# Designing a nanobody against a Bradyrhizobium phosphohydrolase

The target is a phosphohydrolase from Bradyrhizobium retamae, or possibly one domain of it.

Target sequence: MYDGRMVDVLNLQPEDVRPHNFIHSICNLNRYTGHLPFPISVGLHSLRMAERVPPHLRQAALIHDWSEACFNDIASPIKATLGNYKKHEKAAGRVIFDAMHVPYELLAEIKQYDVKIRQDERIATWGYENWKSDKWTHDGDAQPIGITFVEQHWRDVRAEYTDYFVRYFPEQDLITWRT

Starting nanobody: QVQLQESGGGLVMTGGSLRLSCAVSGRTDDIFYVAWFRQAPGKEREFVSGMNWETGFSYSADSVKDRFTISRDKTKNTVYLQMNSLKPEDTAVYYCAAVGKGQRFRLTRSDSYNYWGQGTQVTVSS

Predicted complex (target, then binder):
Amino acid sequence: MYDGRMVDVLNLQPEDVRPHNFIHSICNLNRYTGHLPFPISVGLHSLRMAERVPPHLRQAALIHDWSEACFNDIASPIKATLGNYKKHEKAAGRVIFDAMHVPYELLAEIKQYDVKIRQDERIATWGYENWKSDKWTHDGDAQPIGITFVEQHWRDVRAEYTDYFVRYFPEQDLITWRT
Amino acid sequence: QVQLQESGGGLVMTGGSLRLSCAVSGRTDDIFYVAWFRQAPGKEREFVSGMNWETGFSYSADSVKDRFTISRDKTKNTVYLQMNSLKPEDTAVYYCAAVGKGQRFRLTRSDSYNYWGQGTQVTVSS
Repeated sequence: MYDGRMVDVLNLQPEDVRPHNFIHSICNLNRYTGHLPFPISVGLHSLRMAERVPPHLRQAALIHDWSEACFNDIASPIKATLGNYKKHEKAAGRVIFDAMHVPYELLAEIKQYDVKIRQDERIATWGYENWKSDKWTHDGDAQPIGITFVEQHWRDVRAEYTDYFVRYFPEQDLITWRT
Repeated sequence: QVQLQESGGGLVMTGGSLRLSCAVSGRTDDIFYVAWFRQAPGKEREFVSGMNWETGFSYSADSVKDRFTISRDKTKNTVYLQMNSLKPEDTAVYYCAAVGKGQRFRLTRSDSYNYWGQGTQVTVSS
């Protein structure tokens, strides 16, 4: 983890859920295996989602992909071929949500926004002409939310994410950034 | 290495307004968050409003969010608390506090803050 602690991600414990480790990691973990013309991190994706969801979903949206700090951002078609991967990722996600005092069942409500924001990400990087191709039919007719993604330095993304985290989780501990 | 000095407290009528100032000096590049806390007689110190020193992003307690506004002027190294529509229950000593970088931090917890001013009295009369 970013703080130098050894963590068993297959047997995640509540005390392993330390916000600064997850925040730093996801703000440096690029979506789409780094193929985008500019980086969109898991952190940037999550903070933009949290800005657009209803108030009762903001906490869940902000942390919904924290398990990817343990398991990476793996494309859904590939993930489906990896034996127990989804089981382990779900188990870690439940530990994370419980430790953060966020109901795990809110993830089901988050999925619709996740599908829509993928369209905004494609538009920002592939352009309007290419964002809806025959190869992306697994998202159905999902329409973008209207989020504009622009290139941002990962430290600026981490700072902005941190401000939302402090606001939405005012009773949670955070180690403040040195850099 | 960071010093905080509050000013602007005083006596004000119910429904009135008051602006508190917190002058920040010393190693201001070490500051992560600045907050206002208050303590009424016989009560625990409670969070009022806080702000990221660099970005200006802010959060206020539900009891004051519609009436109090935190702001800062980095050119003067000063944080402000604008208090409007004051009520007798707002009577307290108001403290400016700050937390540095590399510290354990919980926005609303007074024990997370490394630096404290001496406080300024605000009294709201009927």

The site lies near the target's C-terminus: a helix face from Asp156 to Arg167, an acidic loop from Pro170 to Asp173, a strand from Leu174 to Trp177, and the tail, Arg178 and Thr179. Numbering is sequential along each chain rather than by antibody convention, so every residue named above 126 is the target's and the rest are the binder's.

All structures and binding outcomes here are computed predictions, not measurements. Each mutant is built on, and compared with, the best design so far, called the incumbent.

## The target's strand and helix

Problem: Gly102 in CDR3 hydrogen-bonds through its backbone to target Thr176. Is Gly102→Asn predicted to bind worse than the starting design?

Solution: No, they are comparable, and the incumbent stays. Asn102 keeps those bonds, adds a backbone bond to Trp177 and touches Arg178, while Leu107 loses contact with Pro170. Extra contacts need not improve a prediction.

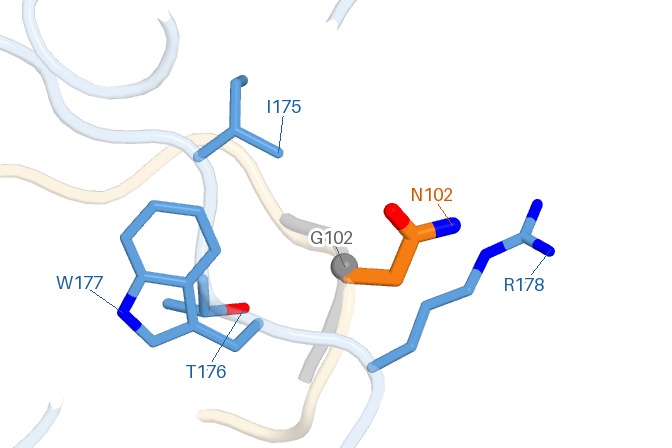
Gly102→Asn beside target Thr176, Trp177 and Arg178, with the old side chain gray, the new one orange and target residues blue. In every panel, a dashed line is a polar contact in that particular model; some don't hold up in repeat predictions, and the text doesn't count them.

Problem: Asn52 in CDR2 rests against target Asp163 and hydrogen-bonds to it. What is the likely effect of Asn52→Glu?

Solution: A large predicted loss in binding, with no reliable placement on the target. Glutamate probably fails because it replaces a hydrogen-bond donor with a longer, negative side chain facing another carboxylate.

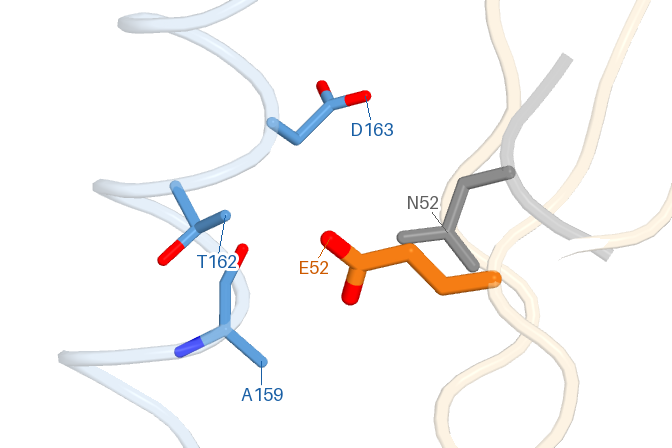
Asn52→Glu near target Ala159, Thr162 and Asp163.

Problem: In CDR3, the Gly100 backbone bonds to target Thr176, while Leu107 lies against Val166 and Pro170 and forms a backbone bond with the proline. What does Gly100→Leu + Leu107→Phe do to predicted affinity?

Solution: It lowers it, and the binding geometry becomes uncertain. Both substitutions add bulk, so crowding is plausible at either position.

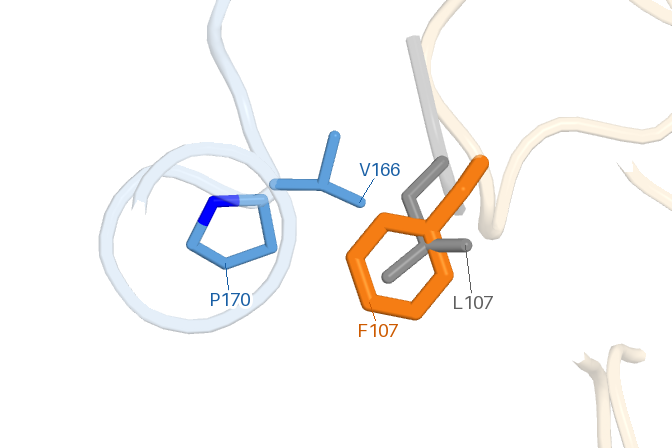
Leu107→Phe beside target Val166 and Pro170.

## The acidic loop and its neighbours

Problem: In CDR3, Lys101 only grazes target Thr176 to Arg178. Arg106 bonds to the Glu171 backbone, touches Gln172 and forms a salt bridge with Asp173. Is Lys101→Tyr + Arg106→Lys a stronger or weaker predicted binder?

Solution: Neither, so it is not adopted. Tyr101 settles against Trp177 and Arg178, and Lys106 keeps the bond to Glu171 without the salt bridge. The Gly100–Thr176 bond and Arg104–Ile175 contact disappear. Gains and losses may cancel, and lysine's positive charge should still suit the loop.

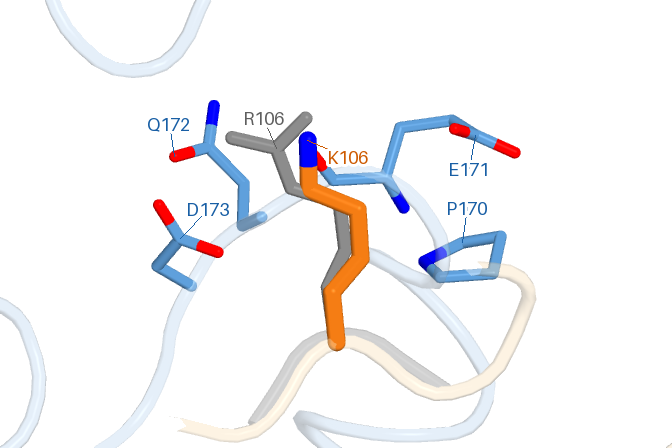
Arg106→Lys beside target Glu171, Gln172 and Asp173.

Problem: Tyr33 in CDR1 hydrogen-bonds to target Asp163 and touches Val166, while Gln103 in CDR3 makes backbone bonds to Thr176. Is Tyr33→Lys + Gln103→His predicted to bind worse than the incumbent?

Solution: Yes, far worse, and no convincing complex forms. Backbone bonds can survive a side-chain swap, so the lost tyrosine ring is the likelier cause, though this mutant cannot establish that.

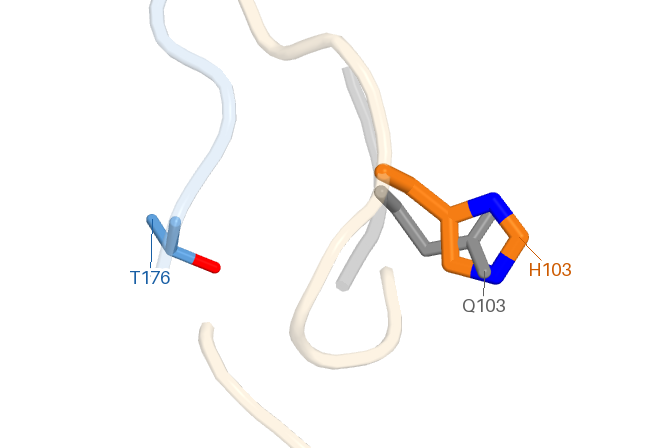
Gln103→His beside target Thr176.

Problem: Phe105 in CDR3 covers target Val166 and Thr176 and pairs backbones with Leu174; Leu107 meets Val166 and Pro170. What is the likely effect of Phe105→Glu + Leu107→Tyr?

Solution: Predicted binding falls sharply, leaving the nanobody's position unresolved. A charge on this largely nonpolar patch is probably costly, and tyrosine may be too large.

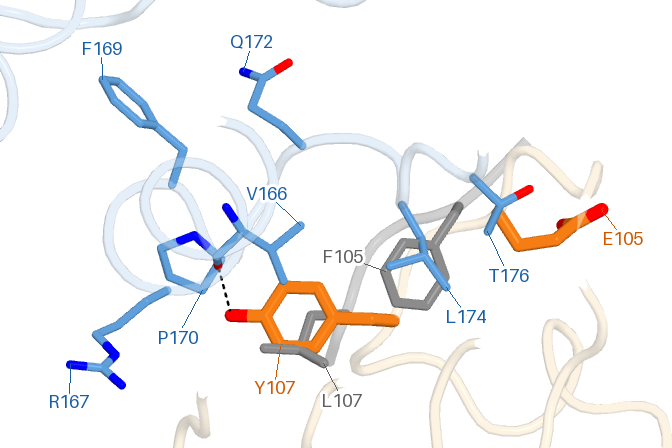
Phe105→Glu + Leu107→Tyr near target Val166, Pro170, Leu174 and Thr176.

Problem: Phe32 in CDR1 leans on target Thr176, and Arg106 forms its salt bridge with Asp173. What does Phe32→Leu + Arg106→Glu do to predicted affinity?

Solution: It lowers it greatly, with no dependable docking. Repulsion between Glu106 and target Glu171 and Asp173 is the natural suspect, although two positions change together.

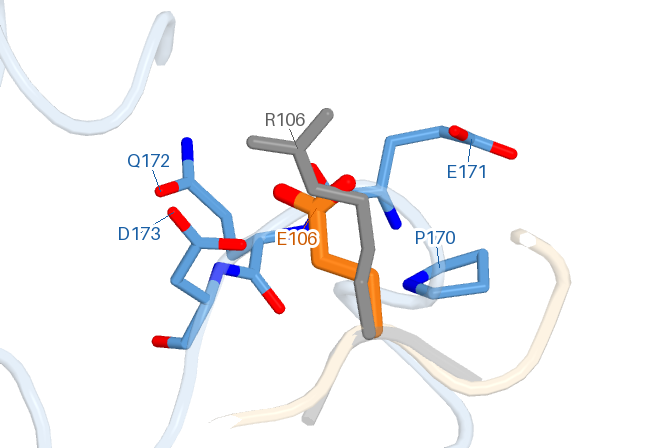
Arg106→Glu, overlaid on the incumbent's pose, beside target Glu171, Gln172 and Asp173.

## The target's tail and the CDR3 flanks

Problem: Lys101 brushes the end of the target strand, and Thr108 in CDR3 hydrogen-bonds to Glu171. Is Lys101→Arg + Thr108→Lys a stronger or weaker predicted binder?

Solution: A stronger one, and it becomes the incumbent. Arg101 bonds to the Trp177 backbone and lies along Trp177 and Arg178. Lys108 gives up the Glu171 bond and takes over contact with Pro170 from Leu107. Arginine's reach or extra positive charge near the acidic loop could explain the gain.

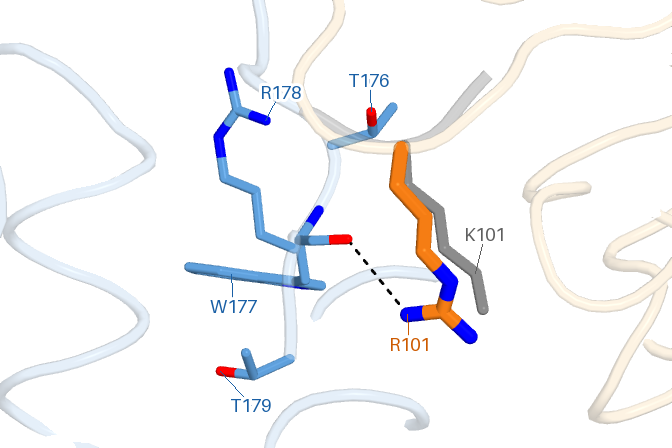
Lys101→Arg beside target Trp177, Arg178 and Thr179.

Problem: Gly100 bonds to target Thr176, and Lys108 now touches Pro170. Is Gly100→Asp + Lys108→Thr predicted to bind worse than the incumbent?

Solution: Yes, worse. Thr108 recovers its Glu171 bond, but Asp100 makes no lasting contact, Arg101 leaves Trp177, and Gly102 loses its backbone pairing with Thr176. These nearby losses suggest that aspartate distorts CDR3, though the reversion may contribute.

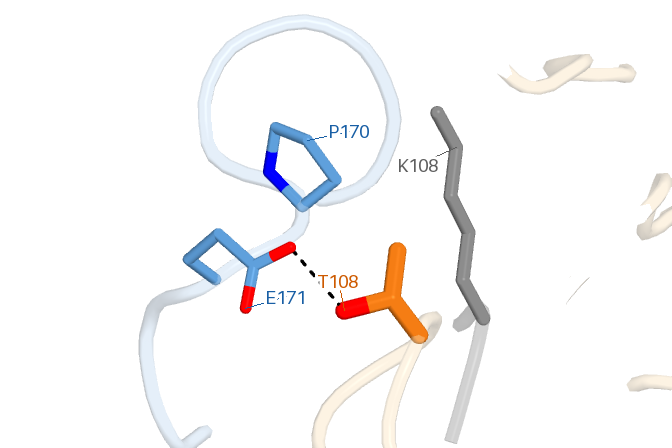
Lys108→Thr beside target Pro170 and Glu171.

## Around target Thr176

Problem: Phe32 still rests on target Thr176. What is the likely effect of Phe32→Leu alone?

Solution: No real change in predicted binding, so phenylalanine stays. Leu32 touches Thr176 and Trp177, Val99 reaches Thr176, and Arg106 gains a salt bridge to Glu171. The ring appears dispensable, which points to Arg106→Glu as the cause of the earlier pair's loss.

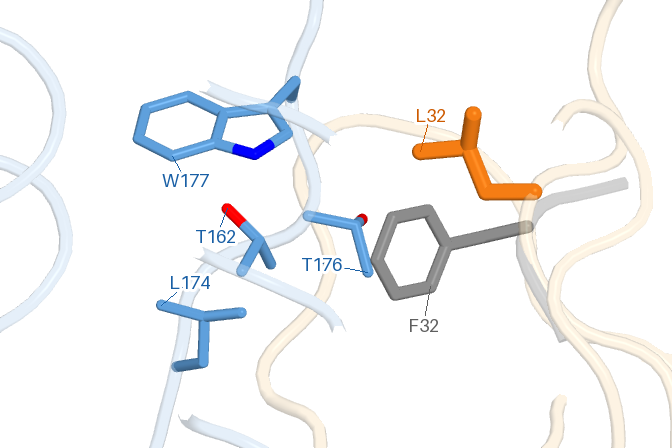
Phe32→Leu near target Leu174, Thr176 and Trp177.

Problem: Phe32 contacts target Thr176, and Arg106 spans Glu171 to Asp173, with a salt bridge to the latter. What does Phe32→His + Arg106→Tyr do to predicted affinity?

Solution: It lowers it. His32 adds a bond to the Trp177 backbone, but Tyr106 touches only Gln172 and Asp173, and both Tyr33 and Phe105 leave Val166. Losing positive charge at the acidic loop may outweigh the new bond.

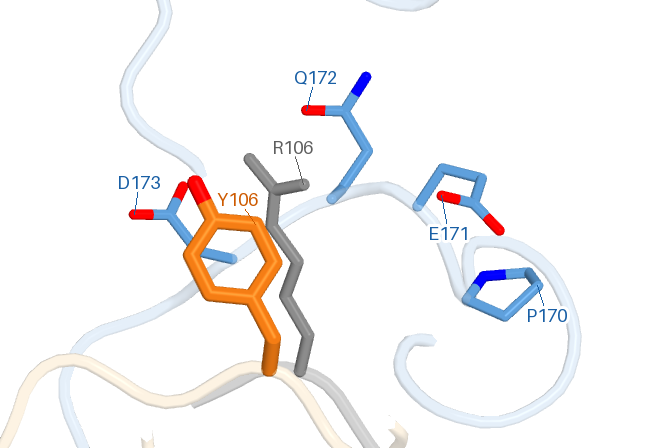
Arg106→Tyr near target Glu171, Gln172 and Asp173.

Problem: Gly100 bonds to target Thr176, and Arg101 holds Trp177 and Arg178. Is Gly100→Pro + Arg101→Thr a stronger or weaker predicted binder?

Solution: A weaker one. Pro100 has no stable contact and Thr101 only skims the strand. Gln103 loses its bonds to Thr176, as does Tyr33 its bond to Asp163. Proline's rigidity and threonine's short reach could both be responsible.

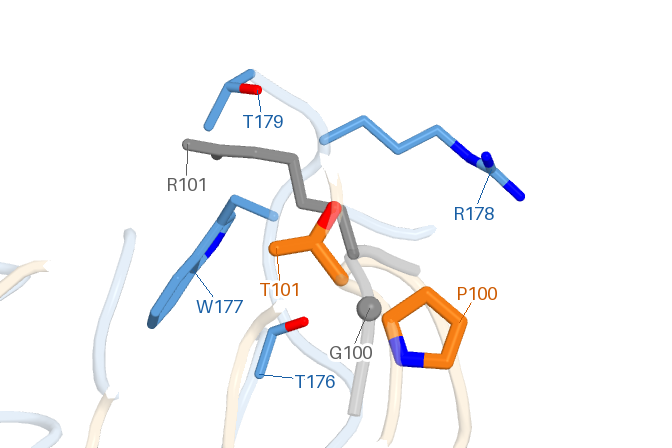
Gly100→Pro + Arg101→Thr near target Thr176, Trp177 and Arg178.

Problem: The Phe105 ring sits on target Val166 and Thr176. Is Phe105→Ala predicted to bind worse than the incumbent?

Solution: Yes, worse. The backbone bond to Leu174 survives and Phe32 gains contact with Trp177, but the ring's contacts vanish. This single substitution indicates that filling the nonpolar patch matters.

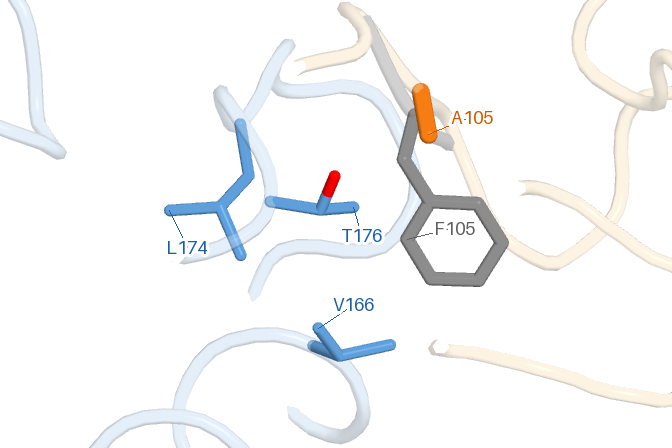
Phe105→Ala near target Val166, Leu174 and Thr176.

Problem: The only target contact of Phe32 is Thr176. What is the likely effect of Phe32→Arg?

Solution: A predicted gain in binding, giving a new incumbent. Arg32 keeps that contact and bonds to the backbones of Trp177 and Arg178, probably because it combines length with hydrogen-bond donors. Tyr33 trades Asp163 and Val166 for Thr176, Val99 also reaches Thr176, and Arg101 loses its Trp177 bond.

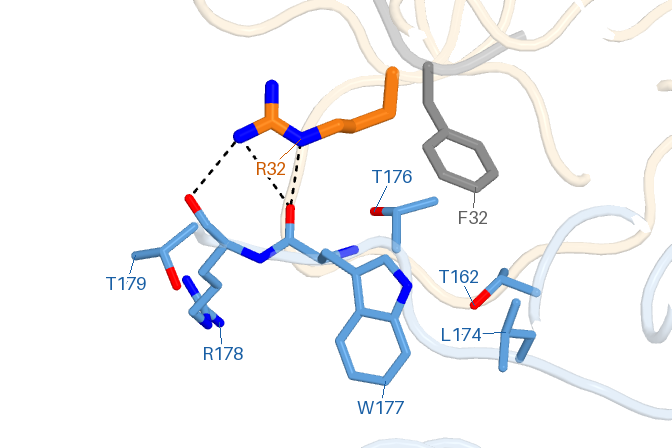
Phe32→Arg beside target Thr176, Trp177 and Arg178.

Problem: Tyr33 now lies against target Thr176, to which Gln103 makes backbone bonds. What does Tyr33→His + Gln103→His do to predicted affinity?

Solution: It lowers it. His103 preserves the backbone bonds, whereas His33 scarcely reaches Thr176. As in the Lys33 mutant, losing tyrosine seems the likelier cause, but Gln103→His is present in both.

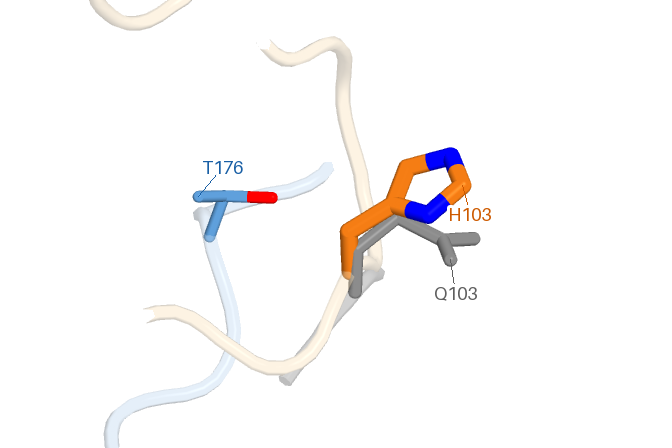
Gln103→His next to target Thr176.

## Strand, loop and helix

Problem: Gln103 pairs backbones with target Thr176, while Phe105 pairs with Leu174 and touches Thr176. Is Gln103→Asn + Phe105→Gln a stronger or weaker predicted binder?

Solution: A much weaker one, with no trustworthy bound arrangement. This fits the other mutants at 105, all of which remove a large hydrophobic group, though Asn103 may share the blame.

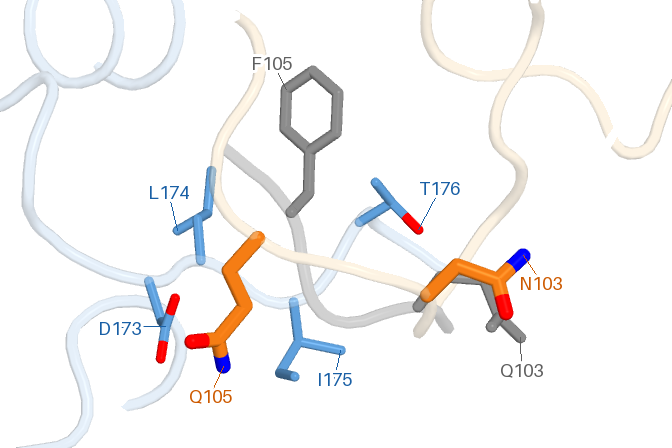
Gln103→Asn + Phe105→Gln, overlaid on the incumbent's pose, along target Leu174 to Thr176.

Problem: Arg104 in CDR3 touches target Ile175 and forms a salt bridge with Asp173; Arg106 bridges to both Glu171 and Asp173. Is Arg104→Phe + Arg106→Gln predicted to bind worse than the incumbent?

Solution: Yes, far worse. Phe104 retains only Ile175, and Gln106 hydrogen-bonds to Asp173 and the Glu171 backbone. Neutral hydrogen bonds apparently cannot replace the pair's charge complementarity.

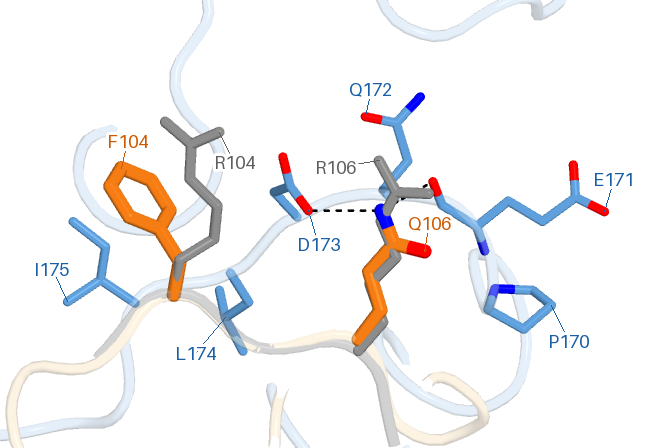
Arg104→Phe + Arg106→Gln beside target Glu171, Asp173 and Ile175.

Problem: In CDR2, Thr55 hydrogen-bonds to target Asp163, and Phe57 lies across Asp163 and Arg167. What is the likely effect of Thr55→Gln + Phe57→Arg?

Solution: A predicted gain, and the mutant becomes the incumbent. Gln55 moves to Ala159, while Arg57 touches Glu160 and forms a salt bridge with Asp163. Tyr33 regains its Asp163 bond and Phe105 its Val166 contact. A positive charge plausibly suits this acidic helix face, though neither substitution is tested alone.

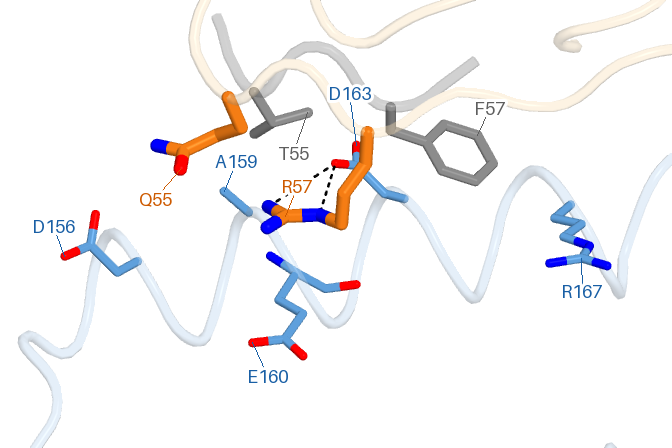
Thr55→Gln + Phe57→Arg beside target Ala159, Glu160 and Asp163.

## What the target wants

The best design carries Phe32→Arg + Thr55→Gln + Phe57→Arg + Lys101→Arg + Thr108→Lys. It is predicted to bind far better than the starting nanobody, with a confidently modelled interface.

Final sequence: QVQLQESGGGLVMTGGSLRLSCAVSGRTDDIRYVAWFRQAPGKEREFVSGMNWEQGRSYSADSVKDRFTISRDKTKNTVYLQMNSLKPEDTAVYYCAAVGRGQRFRLKRSDSYNYWGQGTQVTVSS

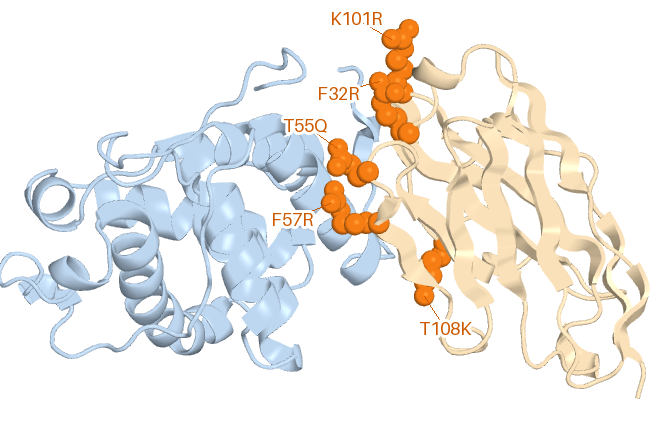
The final complex, with the target pale blue, the binder pale orange and the changed side chains as orange spheres.

The predictions favor a CDR3 whose backbone pairs with the target strand, through Gly102 and Gln103 at Thr176 and Phe105 at Leu174. They favor a large hydrophobic side chain at 105, with Leu107 beside it over Val166. Positive residues at 104 and 106 suit the acidic loop, while Asn52, Tyr33 and Arg57 supply donors to target Asp163. Arg32 reaches the backbone of Trp177 and Arg178, with Arg101 alongside.

The predictions argue against acidic side chains facing Asp163 or the acidic loop, and against small or polar ones at 105. Replacing Gly100 or Tyr33, or putting an aromatic ring at 107, also looks risky, although that evidence comes only from paired substitutions.